Substitutions in a minibinder against molybdenum cofactor guanylyltransferase

The target was molybdenum cofactor guanylyltransferase from Nitrobacter hamburgensis. The site comprised its N-terminal strand and the neighboring helices and loops. All structures and binding outcomes described here were predicted by computer, and none was measured.

Target sequence: MTIEIPPTQGVLLAGGLARRMGGGDKPMRTIGGSTILERVIARLKPQCDGIILNANGDPGRFAMFGLTVVADNVPDFPGPLAGILAALDWTATNRPGVEWVLSAAADCPFLPRDLVMRLHQGRAEEKAQLAVAVSGEQSHPVIGLWHVGLREELRRALVKDDIRKIDRWTACYRLAAVSWPTEPLDPFFNANTVEDIAEAERLAALDGG

Starting binder, 78 residues: SDDETPEERERRQERRLPELEREMDALTARVVREKAKEPAARVREIEEPWVEADPDGNLTLSFYIKLLNGYTVLEFVS

The two are predicted to dock like this:
């Protein structure tokens, strides 16, 4: 059977995660012999028409991954919406003809292999403007599908209306919530603490390494 | 089914997987041939497949095909 996915630019959001790890970049930690970021890239690369990394500061610290690094273009308004906006603006400028951006957290090593396909399918079926991922009863607003045409509305929401949280912004739109099961593992597990890293090692063994 | 033991399920899956691999190869050849009819839609890259099982132990084999026009095709057999 055949499913066609329109061109979709990927963005990995890394900025906020670095701050939680004391200024170090959490996606550089390893599980099962690979960095978390390498695992995320391997999961998204087949599904996207290119991937950029949203991060601020010296882009050279990510050079080994071979991704274009894009800083926030509204630096006075930190948060995940600023990273999404940077990706929408970058895509509008650098990828003519690509109308969709898929965002994901840089610390989710087990992202579904059908993520982008199912987000597009759910959006189309519900006639929604946007889509976000859900597992169990947990929404993951950082993991979502955004139309490039919304970038000016997002800029206004962020700069003029001081809306910093994704769920506050998406409340203004028709939104598809697309769900994945959490068994045998939650595909949107992320590593935020030392305990999370230990759990990630166990899940990597279940996921085949 | 309720009648199938775990060992019987595993043997069924082991027999089924080579069949799915052959079906996938045939499907891949067909897609490459069909996409070649339009230069902008020609196949650029074929990704490694993966296997999943549903709760009843039925297998699905899936893979992505990247096209020159930026579209991505998900192919699967089950």
């Amino acid at each position: 059977m055949t499913i066609e996915i329109p061109p979709t630019q990927g963005v990995l959001l890394a900025g906020g995660l670095a701050r939680r790890m004391g200024g170090g970049d959490k996606p550089m930690r390893t599980i099962g012999g690979s960095t978390i970021l390498e695992r995320v890239i391997a999961r998204l690369k087949p599904q996207c028409d290119g991937i950029i990394l949203n991060a601020n500061g010296d882009p050279g610290r990510f050079a080994m991954f071979g991704l274009t690094v894009v800083a926030d273009n509204v630096p006075d308004f930190p948060g995940p919406l600023a990273g999404i906006l940077a990706a929408l603006d970058w895509t509008a400028t650098n990828r003519p003809g690509v109308e969709w951006v898929l965002s994901a957290a840089a610390d989710c090593p087990f992202l579904p292999r059908d993520l982008v396909m199912r987000l597009h399918q759910g959006r189309a079926e519900e006639k929604a403007q946007l889509a976000v991922a859900v597992s169990g009863e947990q929404s993951h607003p950082v993991i979502g599908l955004w139309h490039v045409g919304l970038r000016e509305e997002l800029r206004r929401a962020l700069v003029k209306d001081d809306i910093r949280k994704i769920d506050r912004w998406t409340a203004c739109y028709r939104l598809a919530a697309v769900s994945w099961p959490t068994e045998p593992l939650d595909p949107f597990f992320n590593a935020n603490t030392v305990e999370d890293i230990a759990e990630a090692e166990r899940l990597a063994a279940l996921d085949g390494g | 089914s309720d009648d199938e033991t775990p060992e019987e399920r595993e043997r069924r899956q082991e027999r089924r997987l080579p069949e799915l691999e052959r079906e996938m190869d045939a499907l891949t050849a067909r897609v490459v041939r069909e996409k070649a009819k339009e230069p902008a839609a020609r196949v650029r890259e074929i990704e490694e497949p993966w296997v999943e099982a549903d709760p009843d132990g039925n297998l699905t084999l899936s893979f992505y095909i990247k096209l020159l026009n930026g579209y991505t095709v998900l192919e699967f057999v089950s």

In the starting model, the binder's fourth strand paired with the backbone of target Met1, Ile3 and Ile5, while its third strand faced the region around target Pro46. Each mutant was built on the running best and compared with it.

Mutant 1. Lys35Asn + Lys66Val replaced two binder lysines. Lys35, in the first helix, had formed a salt bridge with target Glu4. Lys66, in the third strand, had touched target Pro46 and hydrogen-bonded to the backbone of target Lys45 and Cys48. After these substitutions, the predicted affinity was much lower. No reliable pose emerged; losing either lysine's polar contacts could have been responsible.

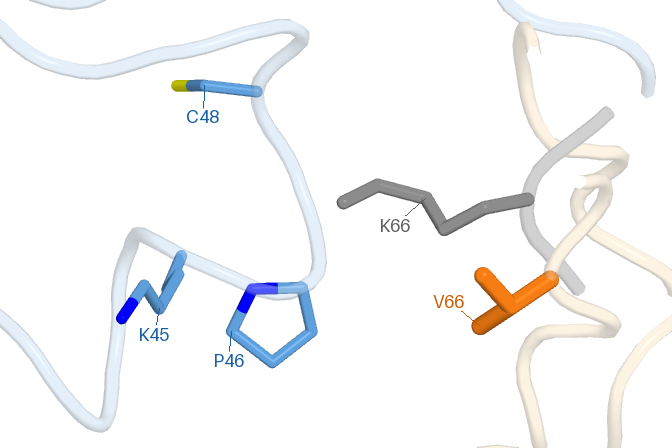
Lys66Val laid onto the earlier pose, with the old side chain gray, the new one orange, and target Lys45, Pro46 and Cys48 blue. Throughout, dashed lines are the polar contacts of just the one model drawn; the description keeps to bonds found in a majority of the models.

Mutant 2. Glu75Ala shortened a fourth-strand residue that had rested against target Thr2 and hydrogen-bonded to it. The substitution was favorable for predicted binding and joined the running best. Ala75 made no lasting contact, but binder Arg42 replaced Lys35 as the partner of target Glu4, and several hydrogen bonds rearranged. Removing a negative charge near Glu4 may have helped.

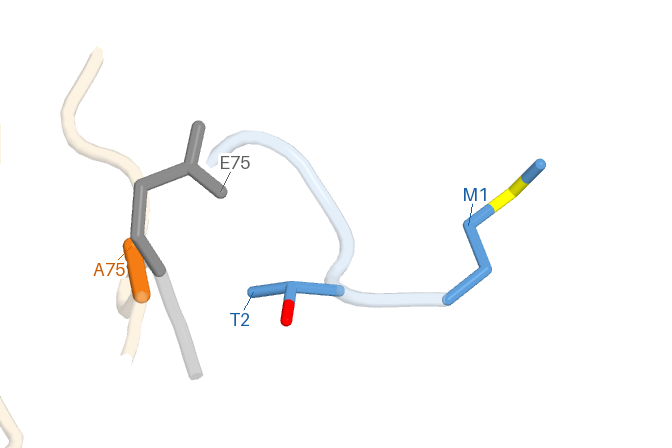
Glu75Ala beside target Met1 and Thr2.

Mutant 3. Lys66Val + Thr72Gln altered two strands. Lys66 had bonded to the backbone of target Pro46 and Cys48, while Thr72 had touched target Ile5 and paired with its backbone. The way I see it, the pair was a large loss for predicted binding. The binder could not be placed with confidence. Valine's side chain cannot donate hydrogen bonds, a plausible cause, though the glutamine may have contributed.

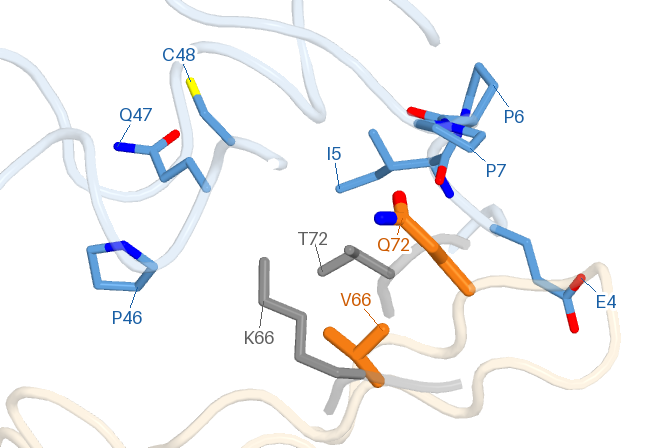
Lys66Val + Thr72Gln laid onto the earlier pose, near target Ile5, Pro46 and Cys48.

Mutant 4. Tyr71Leu exchanged a fourth-strand ring that had lain against target Glu4, Ile5, Pro6 and Pro7. Adding it to the binder was expected to make binding much weaker. No dependable pose resulted. Leucine probably could not replace the broad aromatic face, which suits packing against prolines.

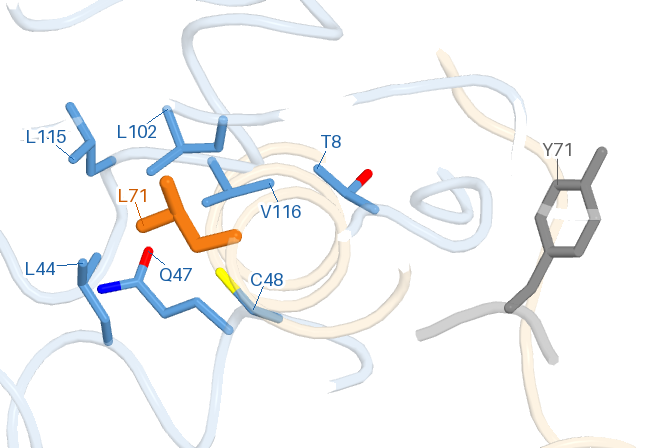
Tyr71Leu laid onto the earlier pose, with target Thr8, Leu44, Gln47 and Cys48 among the residues drawn.

Mutant 5. Leu74Thr changed a fourth-strand residue that had touched target Asp114 and Met117 and made a backbone hydrogen bond to target Thr2. After the substitution, the computed affinity was about the same, and leucine stayed. Thr74 still reached Met117 and paired with the backbone of target Ile3, suggesting that a smaller side chain suited to strands could serve here.

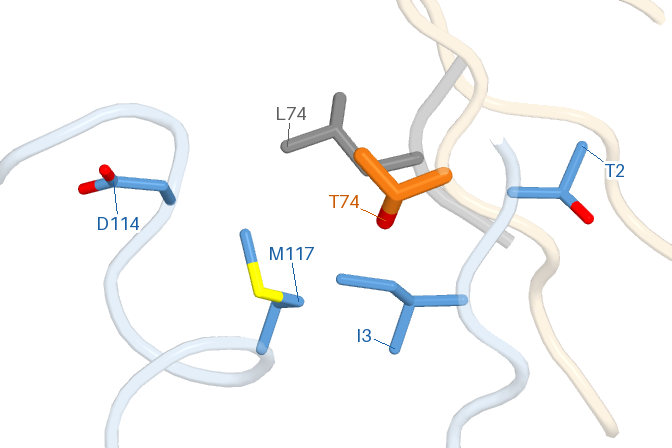
Leu74Thr with target Thr2, Ile3, Asp114 and Met117.

Mutant 6. Gly70Trp enlarged a fourth-strand residue that had only grazed target Ile5, Pro6 and Pro7. It was strongly unfavorable for modelled binding. No convincing complex formed, perhaps because tryptophan lacked room or the backbone needed glycine's flexibility.

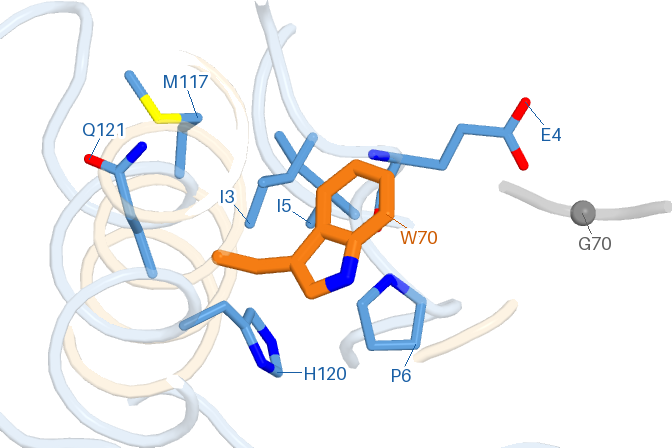
Gly70Trp laid onto the earlier pose, with target Ile3, Ile5, Pro6 and Met117.

Mutant 7. Tyr64Asn + Lys66Ile altered the third strand. Tyr64 had touched target Pro46 and Gln47, hydrogen-bonding to Gln47 and the backbone of target Arg113. Lys66 had bonded to the target backbone at Pro46 and Cys48. As I read the prediction, this was a heavy loss for binding. The pose was uncertain, and the likely costs of losing the ring and the amine could not be separated.

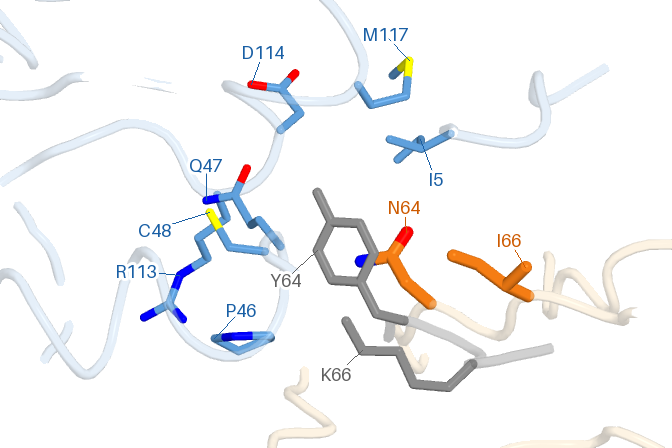
Tyr64Asn + Lys66Ile laid onto the earlier pose, near target Pro46, Gln47, Cys48 and Arg113.

Mutant 8. Ala26Glu + Asp56Arg changed a first-helix residue and a loop residue, neither in steady contact with the target. Adding the pair was predicted to make binding much tighter, and both were carried forward. Neither new side chain engaged the target. Among other shifts, binder Lys35 reclaimed target Glu4 from Arg42, binder Leu27 met target Thr2, and binder Lys66 regained the backbone of target Lys45. The benefit seemed indirect and could not be assigned to either substitution.

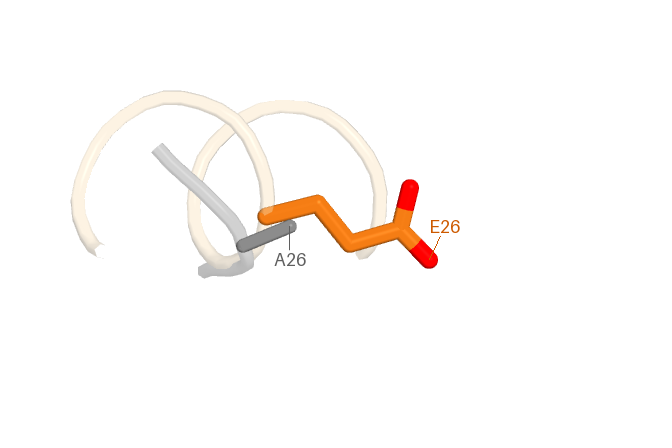
Ala26Glu, with the old binder laid onto the new pose and no target residue near enough to draw.

Mutant 9. Glu38Asp shortened a loop residue with no persistent target contact. After this substitution, the predicted affinity was far lower. No trustworthy pose remained, a result the contacts did not explain.

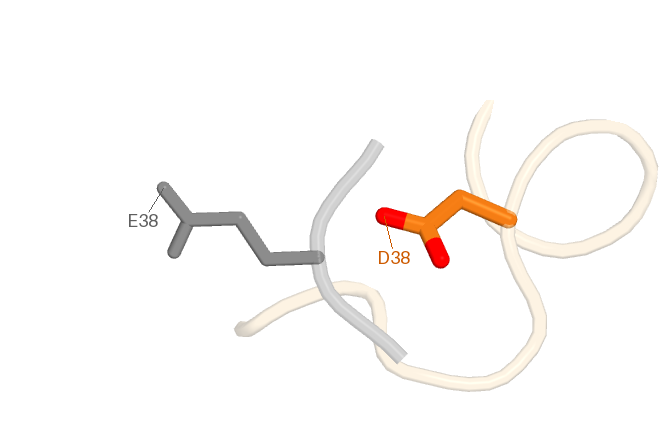
Glu38Asp laid onto the earlier pose, with no target residue near enough to draw.

Mutant 10. Glu48Pro changed another binder loop residue without a steady target partner. It was highly unfavorable for computed binding. The binder's placement became uncertain. Proline restricts the backbone and may have distorted the stretch between binder Glu47 and Trp50, which had touched target Pro46 and Arg113, respectively.

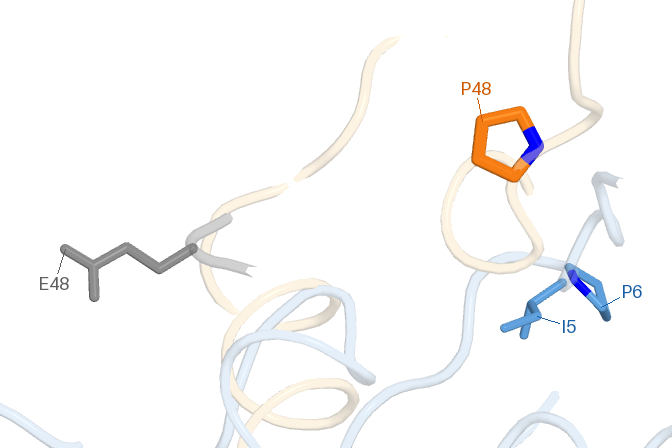
Glu48Pro laid onto the earlier pose, with target Ile5 and Pro6.

Mutant 11. Gly70Val + Tyr71Trp enlarged adjacent residues. Gly70 had brushed target Pro7 and Asp49, and Tyr71 had covered target Ile5, Pro6 and Pro7. To my eye, the pair was a major loss for predicted binding. No reliable pose appeared. Crowding was plausible, but either substitution could have been responsible, since both positions had already proved sensitive.

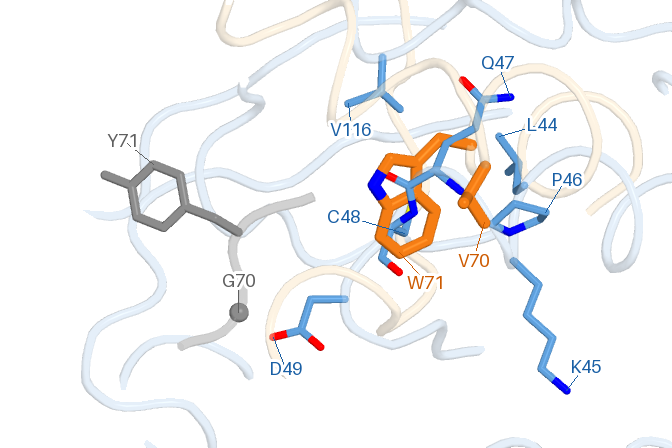
Gly70Val + Tyr71Trp laid onto the earlier pose, with target Leu44 through Asp49 and Val116.

Mutant 12. Leu27Gly removed a first-helix side chain that had leaned on target Thr2. This change was expected to make binding much weaker. Gly27 held no steady contact and the pose shifted, possibly because glycine both removed packing and loosened the helix.

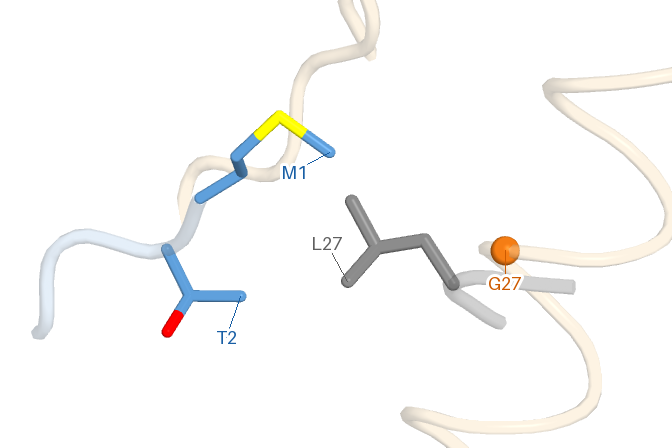
Leu27Gly near target Met1 and Thr2.

Mutant 13. Leu68Glu placed a charge at a loop position with no regular target contact. After the substitution, the modelled affinity was higher, and this mutant became the running best. Glu68 had no steady partner either, although binder Thr72 gained packing against target Ile5. A polar residue may have suited the loop better, but the contacts offered no direct explanation.

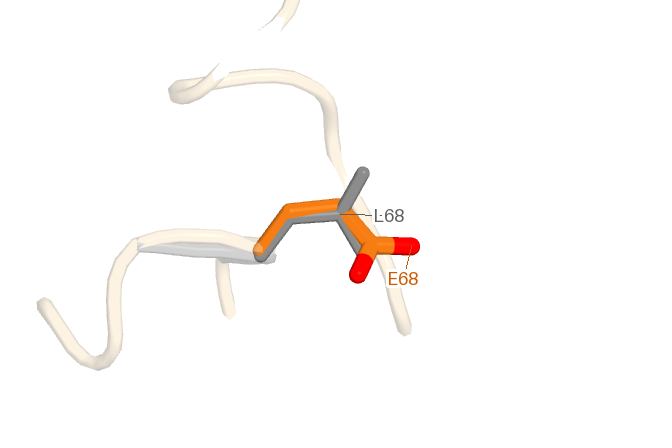
Leu68Glu, with no target residue near enough to draw.

Mutant 14. Tyr64Ser removed the ring that had contacted target Ile5, Pro46 and Gln47 while its hydroxyl bonded to the backbone of target Arg113. It was very unfavorable for predicted binding. Ser64 touched only Pro46, bonding to its backbone. A new salt bridge between binder Glu52 and target Arg113 apparently could not repay the lost reach and packing.

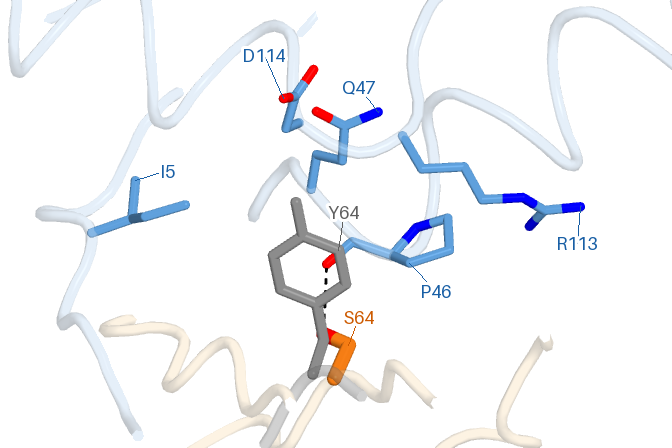
Tyr64Ser with target Ile5, Pro46, Gln47 and Arg113.

Mutant 15. Lys66Phe replaced only the lysine that had bonded to the backbone of target Lys45, Pro46 and Cys48. The way I see it, this was a large loss for computed binding. Phe66 lay against Pro46 without those bonds. Consistent with the earlier valine and isoleucine mutants, this suggested that the target's carbonyls needed a hydrogen-bond donor.

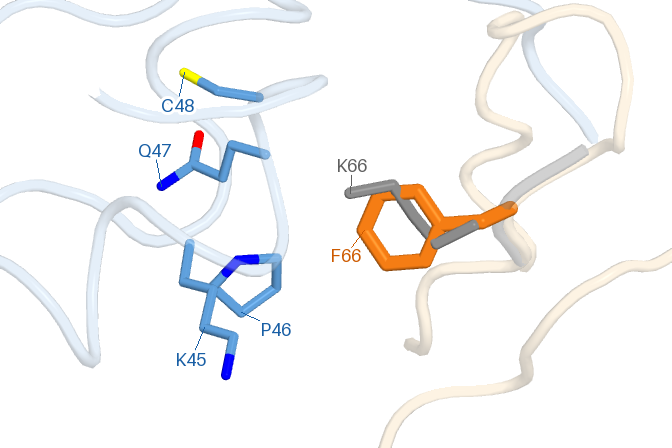
Lys66Phe with target Lys45 through Cys48.

Mutant 16. Tyr64Ile put a branched hydrophobic residue where tyrosine had spanned target Ile5, Pro46, Gln47 and Arg113. Adding it was predicted to make binding much weaker. Ile64 reached only Pro46, while binder Lys66 lost its bond to that residue and binder Thr72 lost its packing against Ile5. Hydrophobicity alone seemed insufficient, as serine's hydroxyl had been.

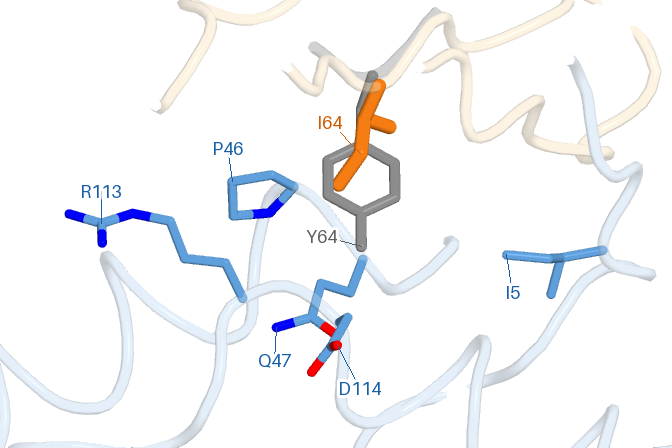
Tyr64Ile with target Ile5, Pro46, Gln47 and Arg113.

The best design overall was mutant 13, carrying Ala26Glu + Asp56Arg + Leu68Glu + Glu75Ala. Its interface was confidently modelled, and its predicted binding was far better than the starting binder's.

Final sequence: SDDETPEERERRQERRLPELEREMDELTARVVREKAKEPAARVREIEEPWVEADPRGNLTLSFYIKLENGYTVLAFVS

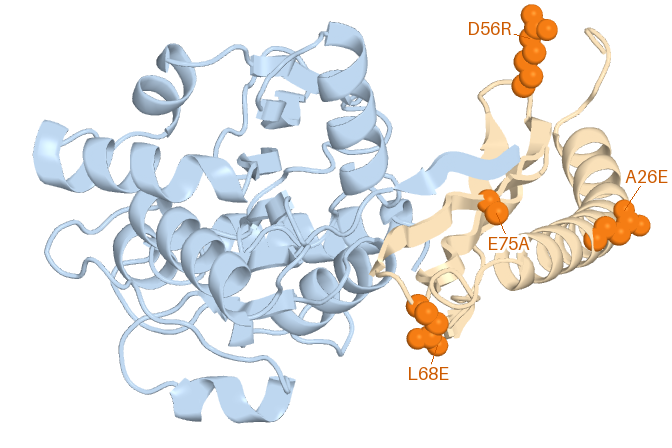
The final complex, with the target pale blue, the binder pale orange and the substituted side chains as orange spheres.

The predictions favored a binder whose Thr72, Leu74 and Phe76 paired with the target's N-terminal backbone, with threonine tolerated at position 74. They favored tyrosine at binder position 71 against target Ile5 through Pro7, tyrosine at 64 to combine packing with a bond to target Arg113, and lysine at 66 for the carbonyls around target Pro46. In the final model, binder Lys35 and Arg44 added salt bridges to target Glu4 and Asp49, while binder Glu47 and Trp50 rested against target Pro46 and Arg113.

The predictions argued against hydrophobic residues at binder position 66, nonaromatic ones at 64 or 71, bulk at 70, glycine at 27, aspartate at 38 and proline at 48. They favored preserving the central contacts and adjusting charge around them, since every gain came with new side chains that made no steady target contact themselves.